Ranking minibinder variants against an endonuclease/exonuclease/phosphatase domain

This site asks a helical binder to cover aromatic and aliphatic side chains while also accommodating charged groups and exposed backbone, which are costly to strip of water. The target is an endonuclease/exonuclease/phosphatase domain-containing protein from Alphaproteobacteria, and the binder is a 90-residue miniprotein. Nothing here is measured; every structure and outcome is a prediction.

Target sequence: MTLKTAPWLVSGLLSLVITGGAAAQEAAPRLTVMTYNVENFFDAEDDPRTPNGSSNEVINTPAWVSAKAANVARVIQRFDFGRGPDVLVLTEVESQASLEAIKGALNNAGAAYVTAVLLDADPNRPAPKPDQRGIKVALLSKLPLANGFTPKSFPVDLTKASDCKSRDGSAGTTRDLLQVDLALQDGKTLTLFGGHLPSGGNPRVCREIAAQTIAALAAKLPQSHVILAAGDFNFNCAPEERKGLAAAFTGWVLPAQLDNVCRGNGSQFYGREKTWSYLDVITQKASGASQDWAIDPKTFRTVLTDTEQLQWDDRDQVMRPKAFRFNAETGEGSGTSDHWPIAIDLVRGGK

Starting binder: DKEKIKKMLRKLIDRLLNDDEVNVSITVTLFTAAAQMLSAEEIKEVVSPEILDKTWEKAKKLAEKQGKKVNPQELENFKNLLDLVKEAVK

A model of the two together, with the target as the first chain:
Amino acid sequence: MTLKTAPWLVSGLLSLVITGGAAAQEAAPRLTVMTYNVENFFDAEDDPRTPNGSSNEVINTPAWVSAKAANVARVIQRFDFGRGPDVLVLTEVESQASLEAIKGALNNAGAAYVTAVLLDADPNRPAPKPDQRGIKVALLSKLPLANGFTPKSFPVDLTKASDCKSRDGSAGTTRDLLQVDLALQDGKTLTLFGGHLPSGGNPRVCREIAAQTIAALAAKLPQSHVILAAGDFNFNCAPEERKGLAAAFTGWVLPAQLDNVCRGNGSQFYGREKTWSYLDVITQKASGASQDWAIDPKTFRTVLTDTEQLQWDDRDQVMRPKAFRFNAETGEGSGTSDHWPIAIDLVRGGK
Amino acid sequence: DKEKIKKMLRKLIDRLLNDDEVNVSITVTLFTAAAQMLSAEEIKEVVSPEILDKTWEKAKKLAEKQGKKVNPQELENFKNLLDLVKEAVK
Repeated sequence: MTLKTAPWLVSGLLSLVITGGAAAQEAAPRLTVMTYNVENFFDAEDDPRTPNGSSNEVINTPAWVSAKAANVARVIQRFDFGRGPDVLVLTEVESQASLEAIKGALNNAGAAYVTAVLLDADPNRPAPKPDQRGIKVALLSKLPLANGFTPKSFPVDLTKASDCKSRDGSAGTTRDLLQVDLALQDGKTLTLFGGHLPSGGNPRVCREIAAQTIAALAAKLPQSHVILAAGDFNFNCAPEERKGLAAAFTGWVLPAQLDNVCRGNGSQFYGREKTWSYLDVITQKASGASQDWAIDPKTFRTVLTDTEQLQWDDRDQVMRPKAFRFNAETGEGSGTSDHWPIAIDLVRGGK
Repeated sequence: DKEKIKKMLRKLIDRLLNDDEVNVSITVTLFTAAAQMLSAEEIKEVVSPEILDKTWEKAKKLAEKQGKKVNPQELENFKNLLDLVKEAVK
């Protein structure tokens, strides 16, 4: 626990290192946005729609769920001086029960998350497309849903791309997108699109079509909305991947890259090629209400708050994300996820 | 648990000082995270002011070579951390 284990680092100078200058934060209201691929967070119940239901030889138990929720929640809560993010887009969450376990662990530790939306929450689309394992996009927020809003899900149509051969459980489709509208303190609406885009085993064009679908959905929204997209977009840091990402999000702010080059630590390590990438993305449409709430690119960061995020890999000589493992004999969980979270600040007034 | 973090910090220092191809932005961010997970007494077991000065000079040189890959804010945060740690381990 950074604040508890390093009290000598909590001086005013350390505050500048972690979250930017304390004086600047006090001068302008801000919200923090995080996205976190939590790695295959299944619940303790069989889901007949998933291949990991009753056929899983290691059945996720209430103890497994509790241990993983605790480890993931500790990473999240320790962010931003123990406050946790205001808005959190999660990927690889299987069910509402899994989502509520994370929310419960956070709120039991003093957080105030009031909004918990899984991809399934659209009343007009009760069976949206997860991936073949049944894992979905979800959102937690300290902000309430916008007045009168119900969550929405949207399909991605890959059938029109001659080069796209996505096989994420069905031909010509991929995982559905989530839209959640939240009420900002100043009465404006914050729209988040959550996505878990086609993996690197698929042609890049499939990810580009999914990203373009997000941008097209966002273009239909009122100019009064503050619009973000977040999640695991699966574009690695190869130049053509980042160029494709930037092209799909023309007119959006992409803080994790400059001139199609990834900037910073990365969120995921691919051991086969020994490469770091920002597979996880937070981006903002740079029009309309962006003047009222804008991401501050200087605040973009990989979130490292807990020792269970860190593993030394002697083979690759790298410190990398520590995947969650559960010891059924001891009841102990180690690690967190094979991804690290990323975060950014939204600053009121566009400054 | 703390022994693992100290071992990781030693390895990050070694990589920074001895590997001219290490990505500086990743390395300084990991150093910062690992150091923040330790108390001042625990950090004294791993570093000296001389080692911290060497790591800063090397990080600066790597950052100049790596250009657009470097997040300037991460480098600035690293410098501020090193100055705090150096005062604490005197």

Each mutant is compared with its parent, the best design so far. Substitutions are always in the binder.

The first mutant is N71->P, at a loop asparagine that only grazes target R263, G264 and F300. It is flagged as probably binding more loosely than the parent, so N71 stays. No reliable pose emerges, and such faint contacts explain little, though proline may restrict a loop shape the binder needs.

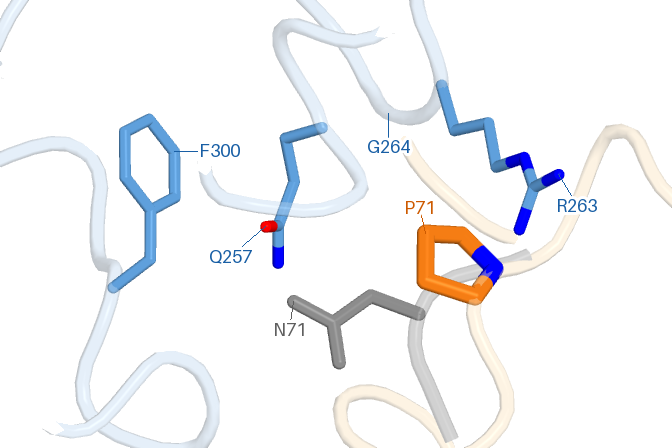
N71->P near target R263, G264 and F300, with the old side chain gray, the new one orange and target residues blue. Only one of the repeated predictions is pictured each time, with dashes for its possible hydrogen bonds; only those that persist from model to model count as bonds in the text.

A40->K changes a helix 3 alanine that rests against target W8. According to the prediction, the binder is about as good at holding the target as before, and A40 is kept. Lysine still meets that tryptophan, probably through its hydrocarbon stem, while binder Q36 loses touch with target L9.

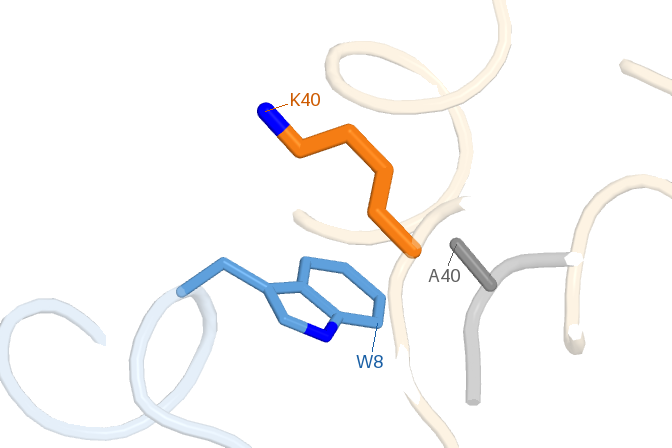
A40->K beside target W8.

E74->K reverses the charge of a helix 5 glutamate that lightly brushes target G264, N265 and Y278. Once it is introduced, the predicted interaction weakens sharply, and the parent stands. The mutant cannot be placed with confidence. Perhaps this spot needs a hydrogen bond acceptor, which the lysine side chain cannot supply.

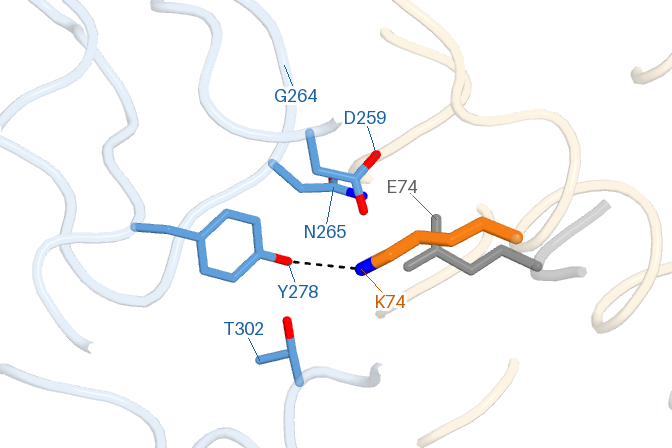
E74->K with target G264, N265 and Y278.

Q36->M replaces a helix 2 glutamine lying against target L9. The calculation suggests better binding, and this mutant becomes the parent. Methionine sits against target L304 and L310, and its backbone hydrogen bonds to that of target A6. A flexible nonpolar chain plausibly suits those leucines better than an amide does. Other contacts shift too: binder A33 reaches target L310, and binder K11 trades target W312 and D314 for a hydrogen bond to Q317.

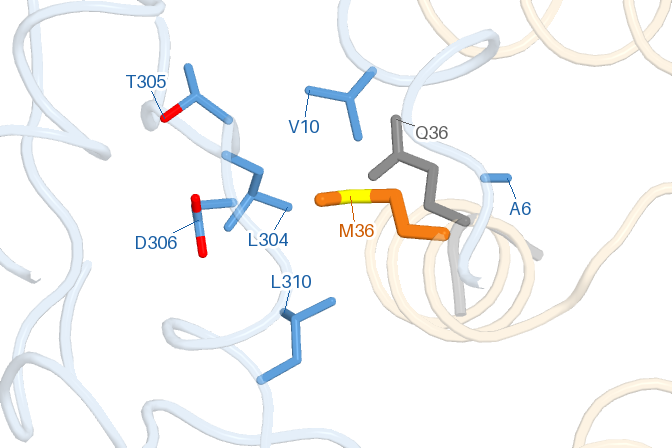
Q36->M with target A6, L304 and L310, the old binder laid onto the new pose.

Next door, M37->W enlarges a methionine that contacts target T307, L310 and M319. This variant's predicted binding is far weaker than the parent's, so M37 remains. There is no trustworthy pose to inspect, but a rigid indole may not fit where methionine can bend.

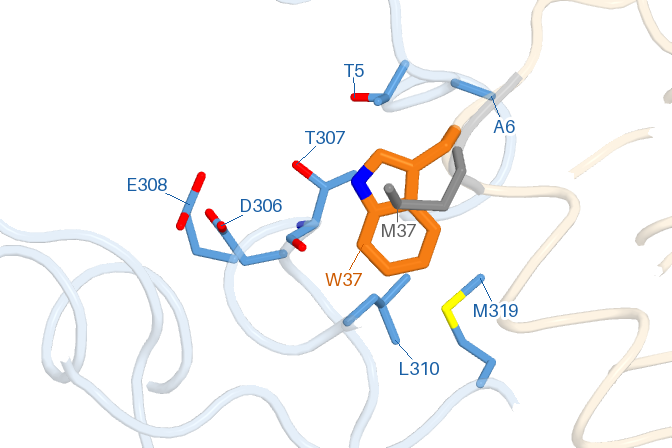
M37->W laid onto the parent's pose, near target T307, L310 and M319.

M8->F alters a helix 1 methionine that lies on target W312 and M319. It is flagged as probably binding much more tightly than the parent and is carried forward. Phenylalanine keeps both partners and adds target V318, so its flat ring likely covers this strand surface more fully. Binder K4 also gains a salt bridge to target D314 and binder L30 reaches target W276, although binder K11 loses its bond to target Q317.

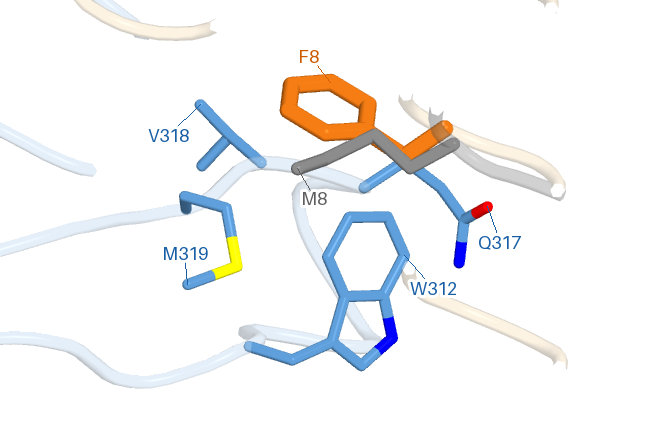
M8->F against target W312, V318 and M319.

E74->S returns to the helix 5 glutamate, which in this parent touches target G264 and hydrogen bonds to target Y278 and the N265 backbone. The prediction makes this binder far worse at holding the target, and E74 is retained. Serine finds no lasting contact, and the binder sits differently. Taken with the lysine result, this suggests that both reach and hydrogen bond acceptance matter: serine can accept, but is too short.

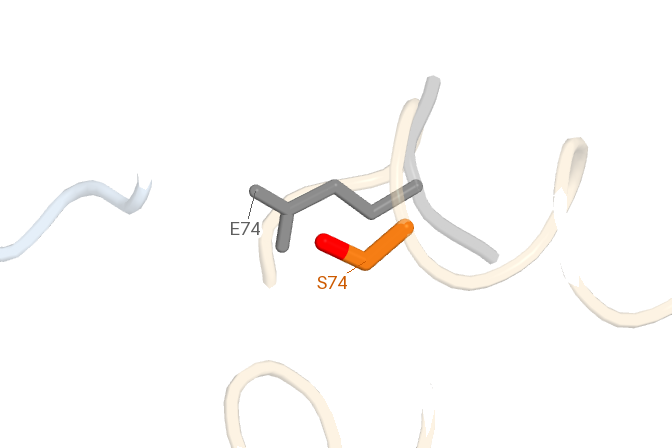
E74->S, the old binder laid onto the new pose, with no target residue near enough to draw.

S25->A removes the hydroxyl from a helix 2 serine nestled against target G264. With alanine in place, the modelled interaction weakens greatly, so serine stays. No dependable pose results. The hydroxyl may help beside exposed target backbone, but the parent's contacts show no hydrogen bond from it and do not explain so large a loss.

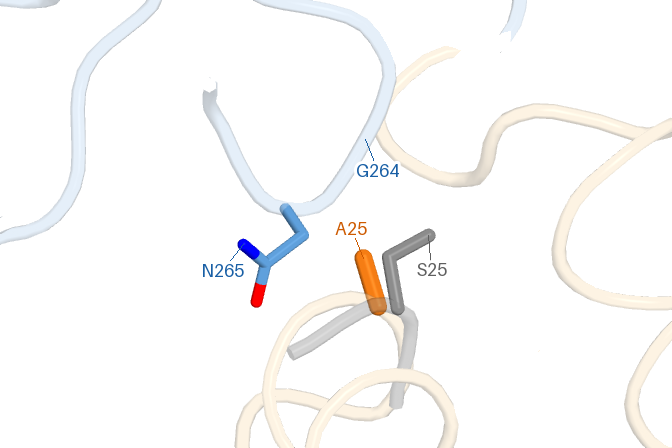
S25->A laid onto the parent's pose, beside target G264 and N265.

K4->L swaps out a helix 1 lysine that leans on target W312 and D314 and forms a salt bridge with the latter. The calculation points to much poorer binding, and the substitution is dropped. The mutant's placement is uncertain. Lysine presumably does two jobs, offering hydrocarbon to the tryptophan and charge to the aspartate, and leucine could manage only the first.

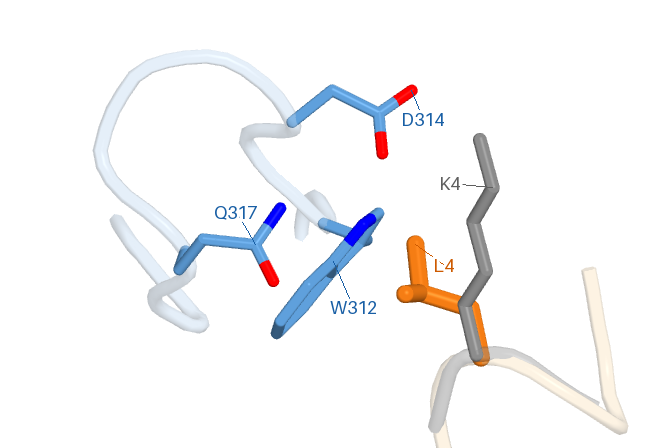
K4->L laid onto the parent's pose, near target W312, D314 and Q317.

K68->P changes a loop lysine that runs along target L258, D259 and V261. Here computed binding is roughly on par with the parent's, which keeps its place. Proline retains only target L258, but binder K69 picks up target V261 and binder N77 hydrogen bonds to the backbone of target V17. These gains may offset the losses.

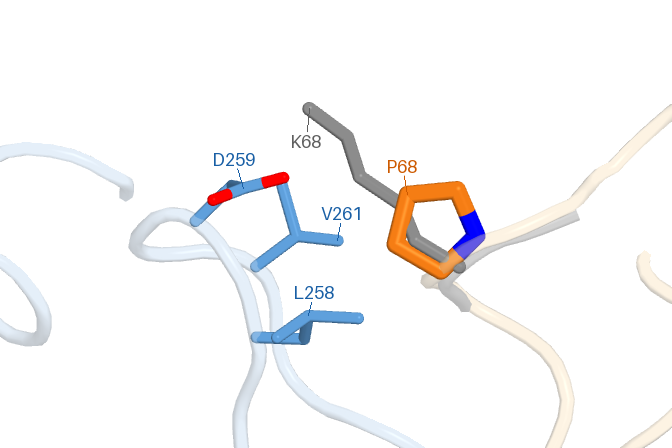
K68->P with target L258, D259 and V261.

F8->I puts a branched aliphatic residue in place of the helix 1 ring covering target W312, V318 and M319. It comes out as probably a far looser binder than the parent, so F8 stays. Isoleucine holds no consistent target contact, and binder N71 loses its bond to the target R263 backbone. Methionine, phenylalanine and isoleucine are all hydrophobic, so reach and shape seem to decide this position.

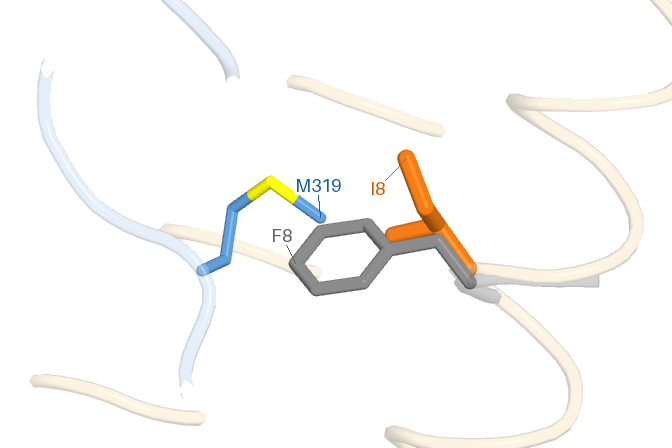
F8->I near target M319, the old binder laid onto the new pose.

T29->L replaces a helix 2 threonine that abuts target N265. According to the prediction, the binder becomes much worse at holding the target, and T29 is kept. No convincing pose is found. Leucine is larger and wholly nonpolar, so it may crowd the asparagine or bury its amide without a partner.

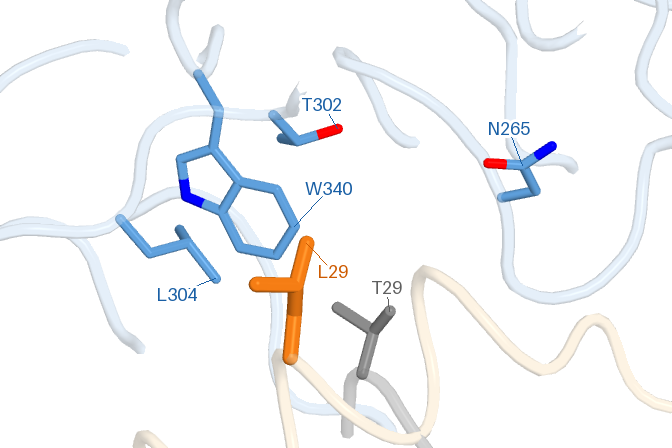
T29->L among target N265, T302, L304 and W340.

M37->Q revisits the helix 2 methionine, now touching target T307 and L310. Once glutamine is introduced, the computed interaction falls off steeply, leaving the parent in place. Again the pose is unresolved. Glutamine is similar in length but polar, whereas tryptophan is largely nonpolar but bulky, so the position appears to need a chain both slim and greasy.

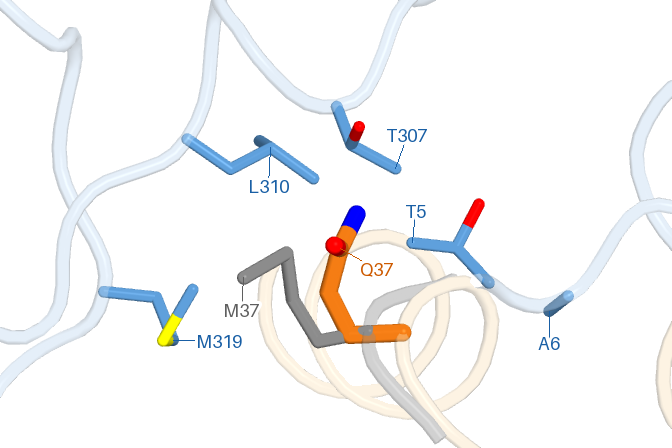
M37->Q laid onto the parent's pose, near target T307, L310 and M319.

L30->Q puts an amide in place of a helix 2 leucine contacting target W276 and M319. The calculation suggests better binding, and the substitution is kept. Glutamine gives up the tryptophan but still lies against target M319 and now hydrogen bonds to its backbone, which likely repays the cost of burying a polar group. Binder I5 gains target W312, binder A33 regains target M319, and binder F8 exchanges target V318 for Q317.

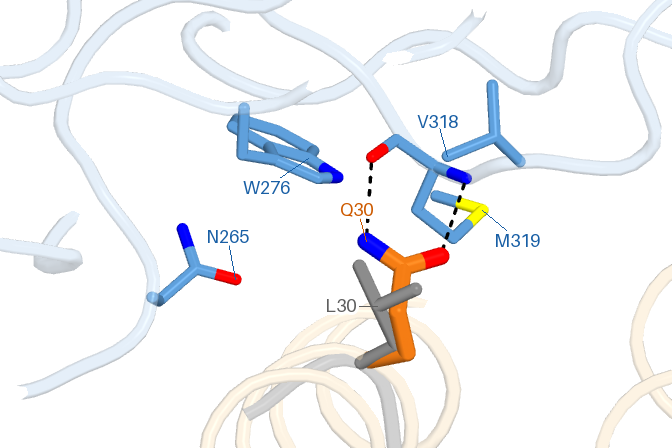
L30->Q with target N265, W276, V318 and M319.

The best design of the series carries Q36->M, M8->F and L30->Q. It has a confidently modelled interface and is predicted to bind far better than the start.

Final binder: DKEKIKKFLRKLIDRLLNDDEVNVSITVTQFTAAAMMLSAEEIKEVVSPEILDKTWEKAKKLAEKQGKKVNPQELENFKNLLDLVKEAVK

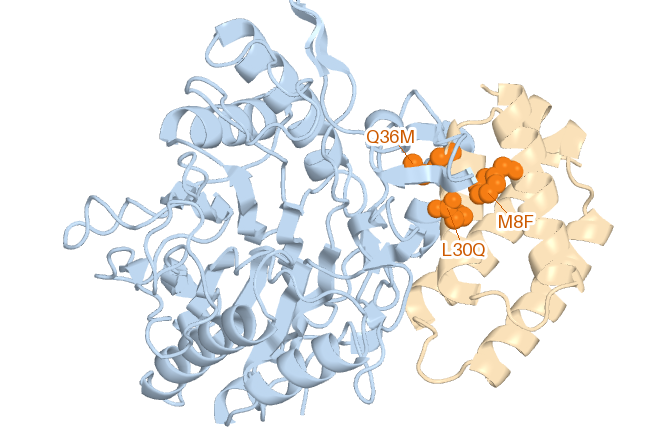
The final complex, with the target pale blue, the binder pale orange and side chains that differ from the start as orange spheres.

Against this target, the predictions favor an aromatic ring at binder position 8 over target W312 and M319, with lysine at position 4 reaching target D314. On helix 2, they favor flexible nonpolar methionines at 36 and 37 around target L310, glutamine at 30 to engage the target M319 backbone, and small hydroxyl residues at 25 and 29 facing target G264 and N265. That same target loop is best met by binder N71 and by a long acceptor, glutamate, at 74.

Binder positions 40 and 68 look more forgiving, though each is tested with just one substitution. The predictions argue against proline at 71, a short or positive residue at 74, a bulky or polar one at 37, isoleucine at 8, and plain hydrocarbon at 4, 25 or 29. They favor nonpolar side chains where the shape fits, and polar ones where the target presents backbone or charge.